Researcher: How does a nanobody hold a surface where greasy side chains lie among charges and exposed backbone groups that need hydrogen-bond partners? That is the problem at this site on an RpiR family transcriptional regulator.

Target: MFSNQVLNQFSELDYEVYNFILKNSEKIPYMTIREFANEAHVSTTTIARFCRKVNCNGFSEFKIRYKMEQESTKPMKQGFDSSSIIDFFQRIETESFHEQLKSIANIIAEKKQIIFLGIGNSGIIAEYASRYFCNIGIFATGINNPMFPINLEFPKESIIIILSVEGETDILIENSELIKQCNSTVVSITNSKNSTLAKISDYNISYYIQRERTVYKKMKVDITSQLPAVYIVEALAKLAVQRKQG

Starting nanobody: EVQLVESGGRLVRTGGSLRLSCAASGYTSSGNLTGWFRQAPGKEREVVAAINLRTGDAWYADSVKGRFTISRDNAKNTVYLQMNSLKPEDTAVYYCARPKGGNTFGFGASEYGYWGQGTQVTVSS

Structure prediction before any mutation:
């Protein structure tokens, strides 16, 4: 899709967009146009114009074609392999992501009450996260129940870490609003920073892994890997311990 | 959409104190994080401190921890940087900045999209 003829038509601003794509090739299929615009420091209009120059009708078509070209140059896959997890780890090997985790871990280390909250698979990860924190020497509570009585007031020095792949679960969104009314800090860990939960949280950590769904007995079931969330909660615990010891 | 204006930079002696202000105006902000950066001659911009305007959570670079305090006055839409025990190494143009993106905590200059014009701080011996 980036022929010499296309590249010769690029303005200076188009080359900025192009260079961002080259440096972030693994992330591009999983970004929204707003995330792309923000990280590339250009307008969404600029991105739309760039997409038209590469013969796409918009960013959505561009992402589809870009992902297809990446997949056509890879070995054939059978629908189960470790490539998405390997891609996640390669993308997070940056100083920017490390500093993001460190900054949130420093906030965690200063709070008296740490609560992990989630439902379904993410609720199980919330329970795991609280146990991991306790084992490493930081008390935390895990809540795997959407009917948690959020009408209780939280101390001002509380931090609530909400785990949600999609970040669109109404009860978690409602709970985050109530928690913020208590002057508590809300952190979300989600697949995308453009989800509702991510937007209303005080801080968000996003991991951008491919979503997976299946149908089981006429029900849609989300089977998206929790491995990025597990890595993130373990890293936060280790960094928070380092902060307390320093 | 957001406009940021720094003020308060001036010449001070080593050991002195100074307070910088960052007034924000314009369209609805895209996040709650506001950071102070500085750029000394011939060096890259570096983050000095950051604050979340809702929670009041603050972060400081190691080089200024214990000497600088970031604070907010949400009624005035203003963020302050109180700088104490100033050193010649603190001489720089100081910028306030806000991320273009929402709630992702980031400290590299590339994560920030709204910048003020800067205010000069000079610390003399």
């Amino acid at each position: 899709m980036f022929s010499n003829q296309v590249l010769n038509q690029f303005s200076e601003l188009d080359y900025e967009v192009y260079n961002f794509i080259l440096k972030n090739s693994e992330k591009i299929p999983y970004m929204t146009i707003r995330e792309f615009a923000n990280e590339a420091h250009v307008s969404t209009t600029t991105i739309a114009r760039f997409c038209r120059k590469v013969n796409c009708n918009g960013f959505s078509e561009f992402k589809i074609r870009y992902k297809m070209e990446q997949e056509s140059t890879k070995p054939m896959k059978q629908g189960f392999d470790s490539s998405s997890i390997i891609d996640f780890f390669q993308r997070i090997e940056t100083e920017s992501f490390h500093e993001q985790l460190k900054s949130i871990a420093n906030i965690i280390a200063e709070k008296k009450q740490i609560i992990f909250l989630g439902i379904g698979n993410s609720g199980i990860i919330a329970e795991y996260a609280s146990r991991y924190f306790c084992n490493i020497g930081i008390f935390a509570t895990g809540i795997n129940n959407p009917m948690f009585p959020i009408n209780l007031e939280f101390p001002k020095e509380s931090i609530i870490i909400i785990l949600s792949v999609e970040g669109e679960t109404d009860i978690l969104i409602e709970n985050s609003e109530l928690i913020k009314q208590c002057n508590s800090t809300v952190v979300s860990i989600t697949n995308s920073k453009n989800s509702t939960l991510a937007k209303i949280s005080d801080y968000n950590i996003s991991y951008y892994i491919q979503r997976e769904r299946t149908v089981y007995k006429k029900m849609k079931v989300d089977i998206t890997s929790q491995l990025p969330a597990v890595y993130i909660v373990e890293a936060l615990a280790k960094l928070a311990v380092q902060r307390k010891q320093g | 959409e957001v406009q940021l204006v720094e003020s308060g930079g001036r010449l001070v002696r080593t050991g002195g104190s100074l307070r910088l202000s960052c007034a924000a105006s314009g369209y609805t902000s895209s996040g709650n994080l506001t950071g102070w950066f500085r750029q000394a001659p011939g060096k890259e911009r570096e983050v000095v401190a950051a604050i979340n305007l809702r929670t009041g959570d603050a972060w400081y670079a190691d080089s200024v921890k214990g000497r600088f305090t970031i604070s907010r006055d949400n009624a005035k839409n203003t963020v302050y940087l109180q700088m104490n025990s100033l050193k010649p190494e603190d001489t720089a143009v100081y910028y306030c900045a806000r991320p273009k993106g929402g709630n992702t905590f980031g400290f590299g200059a590339s994560e920030y999209g709204y910048w003020g014009q800067g205010t000069q701080v000079t610390v003399s011996s």

Modeller: It has to cover the nonpolar parts while replacing the water it strips from the polar ones. The structures and binding outcomes here are all computed, with no affinity measurements behind them. Numbering is sequential along each chain, not by an antibody scheme, and each candidate is compared with the template, the best design so far.

Researcher: Take S110D, in the binder's CDR3. Ser110 has no lasting contact with the target. What does a negative charge do there?

Modeller: The candidate is predicted to bind about as well, and the template stays. Asp110 only grazes target Gln5, probably too little contact to matter.

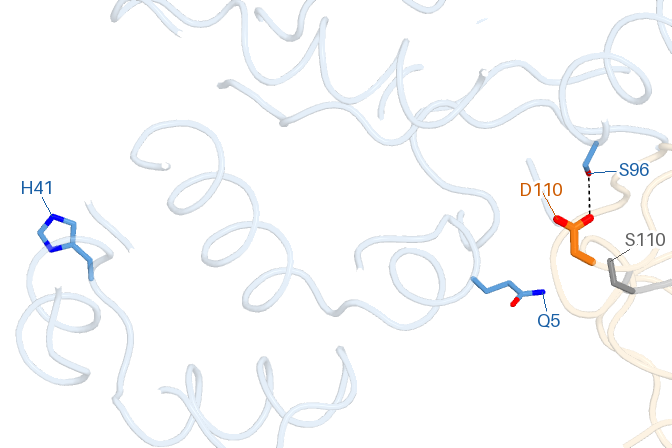
S110D with target Gln5, His41 and Ser96; in close-ups the old side chain is gray, the new one orange and target residues blue. In every panel, a dashed line is a polar contact in that particular model; the text goes by what most predictions agree on, which may be fewer bonds.

Researcher: What about D57N in CDR2? Asp57 rests against target Ile107, forms a salt bridge with target Lys111, and hydrogen-bonds to target Thr185 and Tyr203.

Modeller: The calculation strongly disfavors it, so it is dropped. No reliable binding arrangement emerges, leaving the new contacts unknown. Asparagine is similar in size, but removes the charge and swaps an accepting oxygen for a donor group, which may upset this polar network.

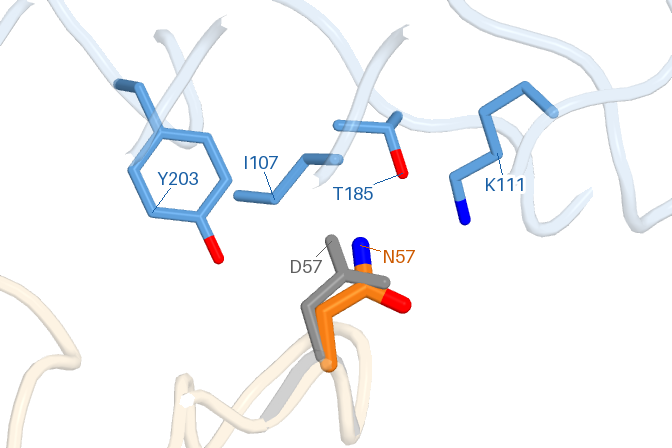
D57N laid onto the earlier design's pose, with target Ile107, Lys111, Thr185 and Tyr203.

Researcher: Next come N52Y and F105L together. Asn52 in CDR2 hydrogen-bonds to the backbone of target Asp202 and to target Tyr203, which it also leans on. Phe105 in CDR3 lies against target Ser103, Ile107 and Tyr203.

Modeller: This pair is predicted to bind far worse and is not kept. The binder cannot be placed with confidence. A bulky tyrosine may not fit where asparagine makes close hydrogen bonds, but this candidate cannot separate the two changes.

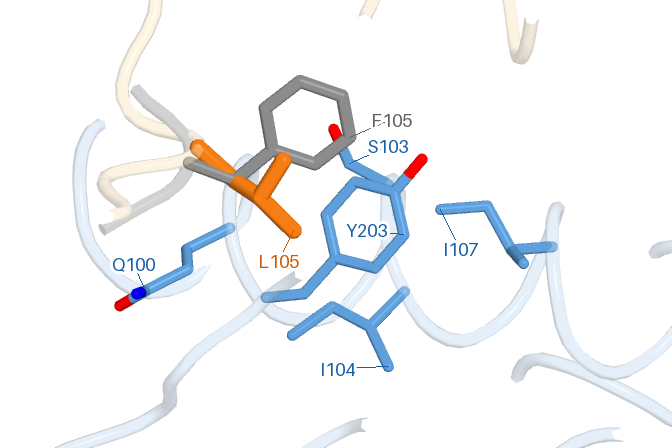
F105L with target Gln100, Ser103, Ile104, Ile107 and Tyr203.

Researcher: And S110K, a positive charge in place of the binder's unengaged Ser110?

Modeller: Predicted binding is essentially unchanged, and serine stays. Lys110 finds no steady partner either. Since neither charge matters, this position probably lies outside the working interface.

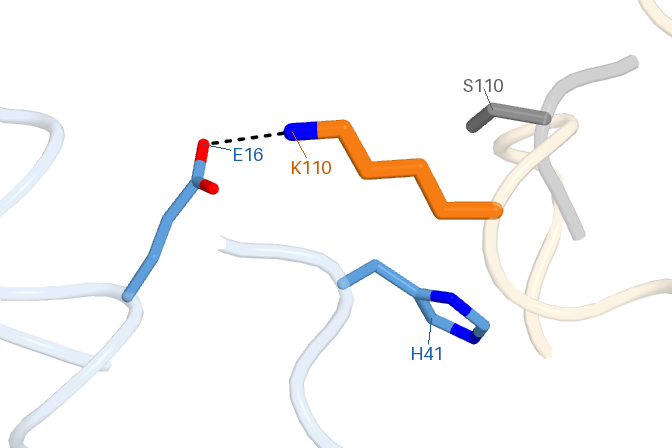
S110K with target Glu16 and His41.

Researcher: How about D57P with W59G, both in CDR2? Asp57 has its links to target Ile107, Lys111, Thr185 and Tyr203, while Trp59 just brushes target Ser103 and Asn106.

Modeller: The candidate is disfavored by the calculation and set aside. Its placement is too uncertain to read contacts from. Proline removes the carboxylate and constrains the backbone, while glycine removes a large ring and adds flexibility. Either could be responsible.

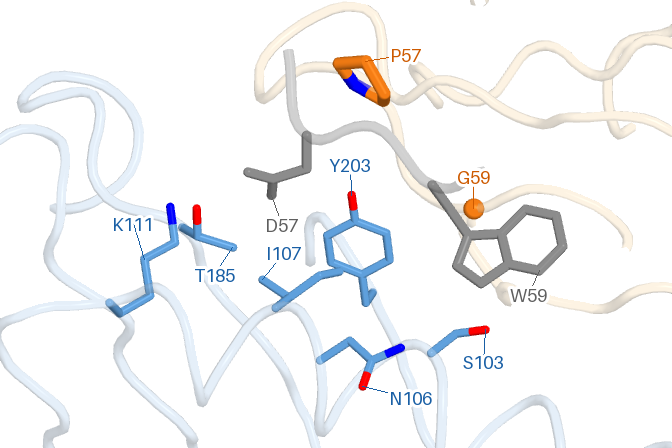
D57P and W59G with target Ser103, Asn106, Ile107, Lys111, Thr185 and Tyr203.

Researcher: G101Q and G106D give side chains to two CDR3 glycines, neither in steady contact with the target. What happens?

Modeller: Together they are predicted to bind better, and both enter the template. Binder Gln101 lightly touches target Lys193 and Asn194, and binder Asp106 skims target Ser96. Such faint contacts hardly explain the gain, and neither change can take the credit alone.

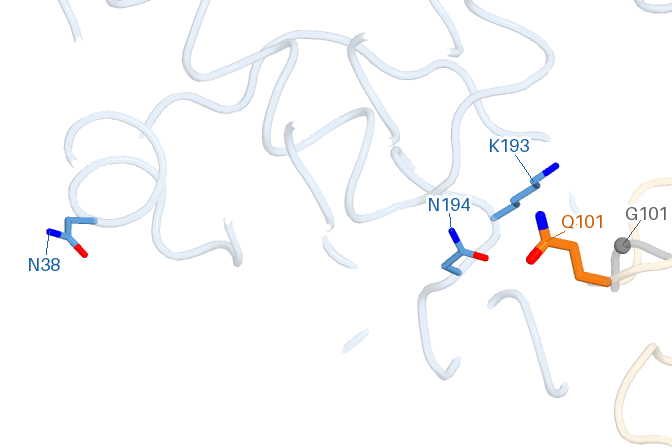
G101Q with target Asn38, Lys193 and Asn194.

Researcher: Now T55L in CDR2. In this template, Thr55 sits against target Thr185 and Asp202 and hydrogen-bonds to target Tyr203.

Modeller: The calculation has no real preference, so threonine remains. Leu55 still meets target Thr185 and Asp202, but the hydrogen bond goes, as does the salt bridge from binder Asp57 to target Lys111. Neither seems indispensable here, so the trouble with D57N may involve more than that bridge.

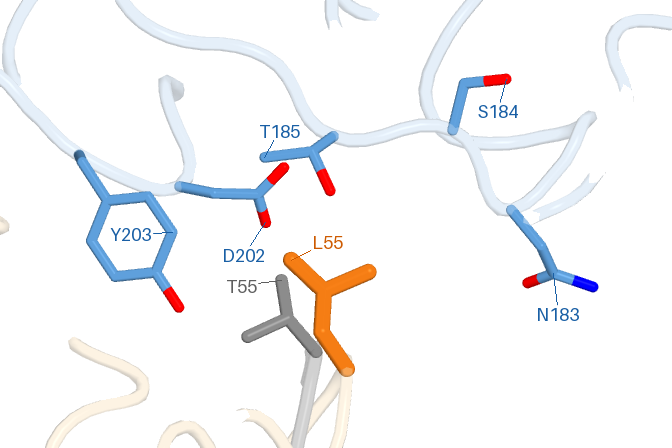
T55L with target Asn183, Ser184, Thr185, Asp202 and Tyr203.

Researcher: What of L33I with N103D? Leu33 in CDR1 only just reaches target Tyr203. Binder Asn103 in CDR3 hydrogen-bonds to the backbone of target Lys199 and pairs backbone to backbone with target Asn204.

Modeller: That candidate is predicted to bind worse, and neither change is retained. There is no trustworthy pose to inspect. Aspartate lacks the amide that lets asparagine donate to backbone carbonyls, a plausible cause, although the branching of Ile33 could also contribute.

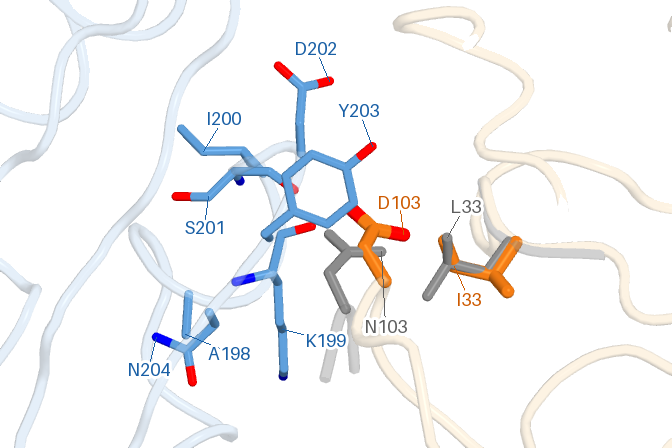
N103D and L33I laid onto the earlier design's pose, with target Ala198 through Asn204.

Researcher: T55P replaces the binder threonine that contacts target Thr185, Asp202 and Tyr203. How does it fare?

Modeller: It is heavily disfavored by the calculation and discarded. The binder finds no convincing position. Leucine is tolerated here, so losing the hydroxyl is an unlikely explanation. More probably, proline's ring and missing backbone NH distort the CDR2 turn.

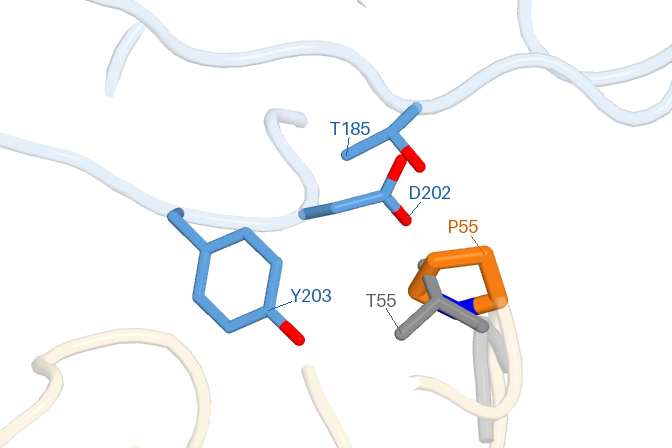
T55P with target Thr185, Asp202 and Tyr203.

Researcher: And F107N in CDR3, where the ring of Phe107 lies along target Glu99?

Modeller: Predicted binding is worse, so phenylalanine stays. Asn107 makes no lasting contact with the target. A small polar amide presumably cannot replace the broad surface that the ring lays against this helix.

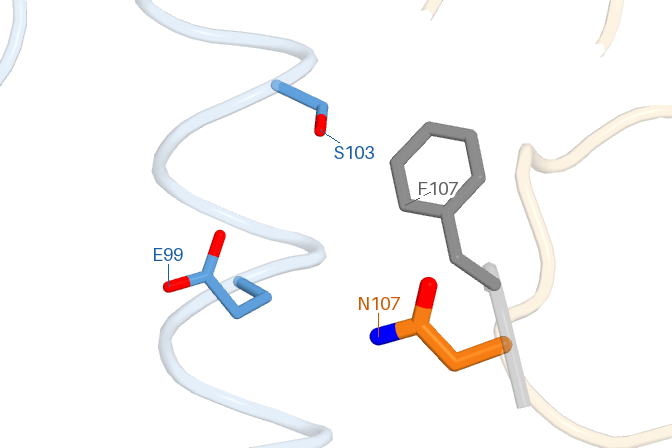
F107N with target Glu99 and Ser103.

Researcher: Next is F105L alone. In the template, binder Phe105 touches target Ser103 and Tyr203.

Modeller: The calculation favors it, and it becomes the template. Leu105 keeps those partners and adds target Ile104. Binder Trp59 now settles against target Ile107 and Tyr203 and hydrogen-bonds to the backbone of target Ser103, though binder Phe107 leaves target Glu99. The smaller, branched leucine seems to fit between helix and strand while letting its neighbor close in. This also casts suspicion on N52Y in the earlier pair, although the templates differ.

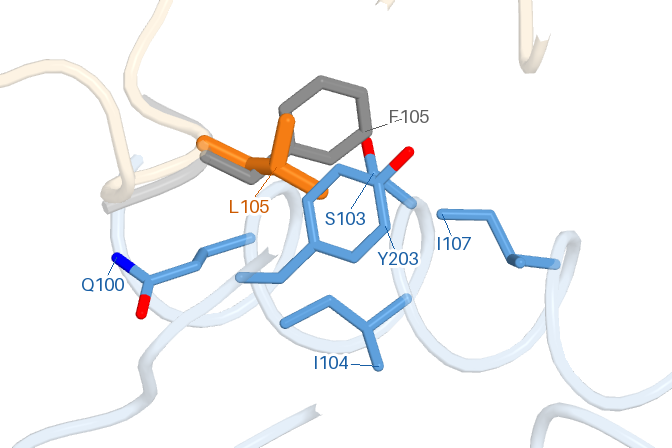
F105L with target Gln100, Ser103, Ile104, Ile107 and Tyr203.

Researcher: What does L105S do, given that Leu105 nestles among target Ser103, Ile104 and Tyr203?

Modeller: It is predicted to bind worse, and leucine is kept. Ser105 touches target Gln100 and Ile104 and hydrogen-bonds to the backbone of target Asn204. Elsewhere, binder Asp62 gains a salt bridge with target Lys102 and binder Phe107 meets target Ser103, while binder Gln101 loses target Lys193. The additions apparently do not repay the lost nonpolar contact with target Tyr203, which both leucine and phenylalanine provide.

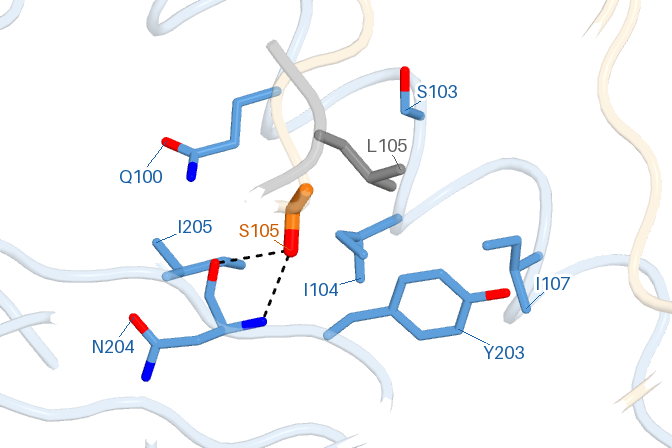
L105S with target Gln100, Ser103, Ile104, Ile107, Tyr203 and Asn204.

Researcher: Q101G returns a CDR3 position to glycine. In the template, Gln101 rests against target Lys193. What is the result?

Modeller: This candidate is predicted to bind far better and takes over as the template. Gly101 only skims target Lys193, Asn194 and Lys199, but binder Gly102 now pairs backbone to backbone with that Lys193. Binder Asn52 and Asn103 also gain hydrogen bonds to the backbone of target Asp202. Meanwhile, binder Asp57 loses its bridge to target Lys111, and binder Trp59 lets go of target Ser103. Glycine probably allows the loop to approach closely enough for backbone bonding.

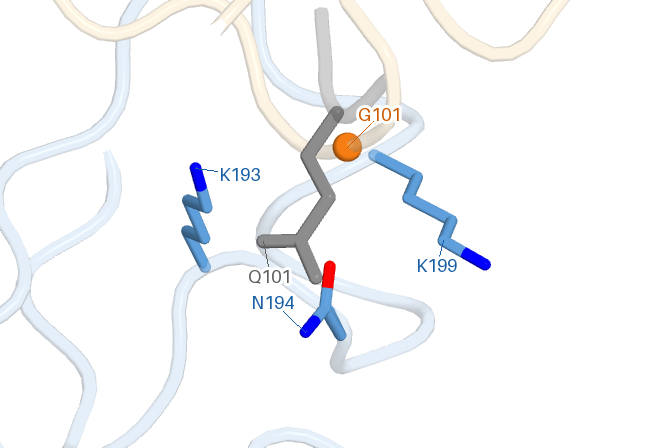
Q101G, with the old binder laid onto the new pose, and target Lys193, Asn194 and Lys199.

Researcher: How about D106R, a charge reversal in CDR3? Asp106 sits against target Gln100.

Modeller: The calculation disfavors it by a wide margin, so aspartate stays. Arg106 contacts target Phe97 and Gln100 and hydrogen-bonds to the latter, and binder Thr104 gains a backbone hydrogen bond with that glutamine. Binder Arg54 is also no longer close to the like charge of target Lys180. However, binder Asn103 loses its bond to the backbone of target Ser201, and binder Thr104 parts from target Asn204. The long arginine may pull the loop away from more valuable contacts, though the contacts alone do not explain so large a drop.

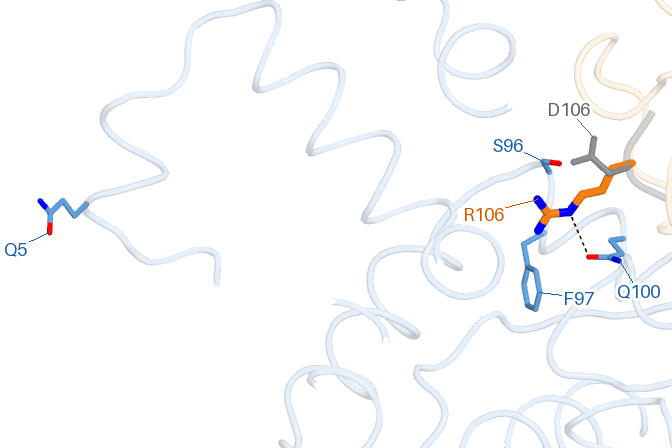
D106R with target Gln5, Ser96, Phe97 and Gln100.

Researcher: And N32E with N52I? Asn32 in CDR1 has no steady partner, while Asn52 in CDR2 hydrogen-bonds to the backbone of target Asp202 and leans on target Tyr203.

Modeller: The pair is predicted to bind much worse, and the template stands. No dependable complex emerges. Isoleucine cannot make the amide's hydrogen bond, which would fit the result with N52Y, but position 52 never changes alone, and the new charge at 32 may matter too.

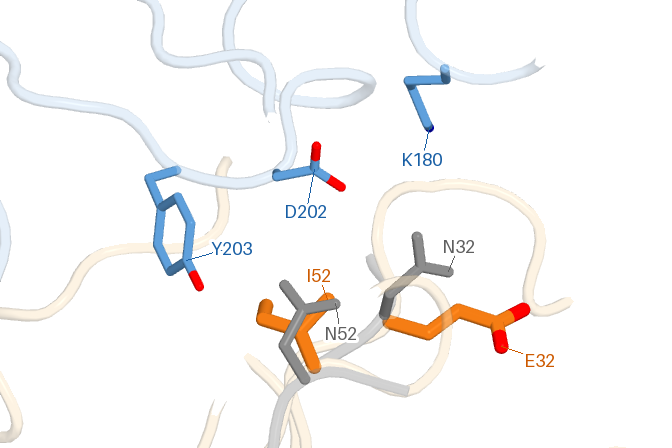
N52I and N32E with target Lys180, Asp202 and Tyr203.

Researcher: Which design comes out best overall?

Modeller: The one carrying F105L and G106D, with position 101 back at glycine. It is predicted to bind far better than the start, and its interface is modelled with confidence.

Final nanobody: EVQLVESGGRLVRTGGSLRLSCAASGYTSSGNLTGWFRQAPGKEREVVAAINLRTGDAWYADSVKGRFTISRDNAKNTVYLQMNSLKPEDTAVYYCARPKGGNTLDFGASEYGYWGQGTQVTVSS

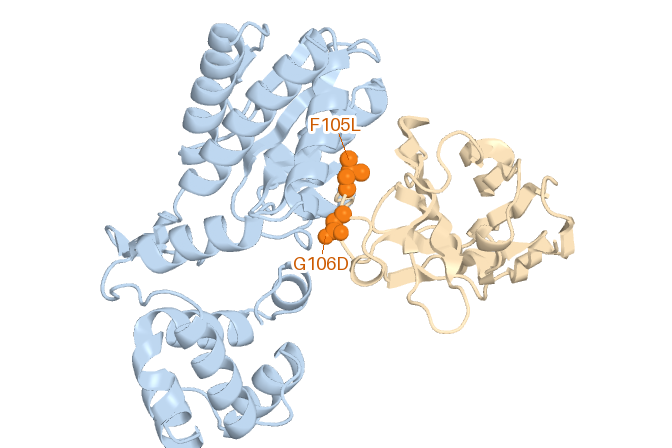
The whole final complex, with the target pale blue, the binder pale orange and side chains that differ from the start as orange spheres.

Researcher: So what does this target want from a binder?

Modeller: The predictions favor hydrogen bonds to its exposed backbone, alongside a snug nonpolar fit around target Tyr203. Binder Asn52 and Asn103 supply neutral amides for the backbone around target Asp202, and binder Arg54, never varied, forms a salt bridge with that aspartate. Binder Asp57 hydrogen-bonds to target Tyr203, and its carboxylate is strongly preferred to an amide. Binder Trp59 covers target Ile107 and Tyr203.

In CDR3, the calculation favors glycine over glutamine at 101, a medium aliphatic side chain over a ring or a small polar group at 105, aspartate over arginine at 106, and an aromatic ring over an amide at 107. Binder position 110 accepts either charge, and 55 accepts leucine. The predictions argue against proline in the CDR2 turn and, less certainly, against replacing the amides at 52 and 103. They also disfavor extra polar contacts that come at the cost of the nonpolar fit or the existing backbone bonds.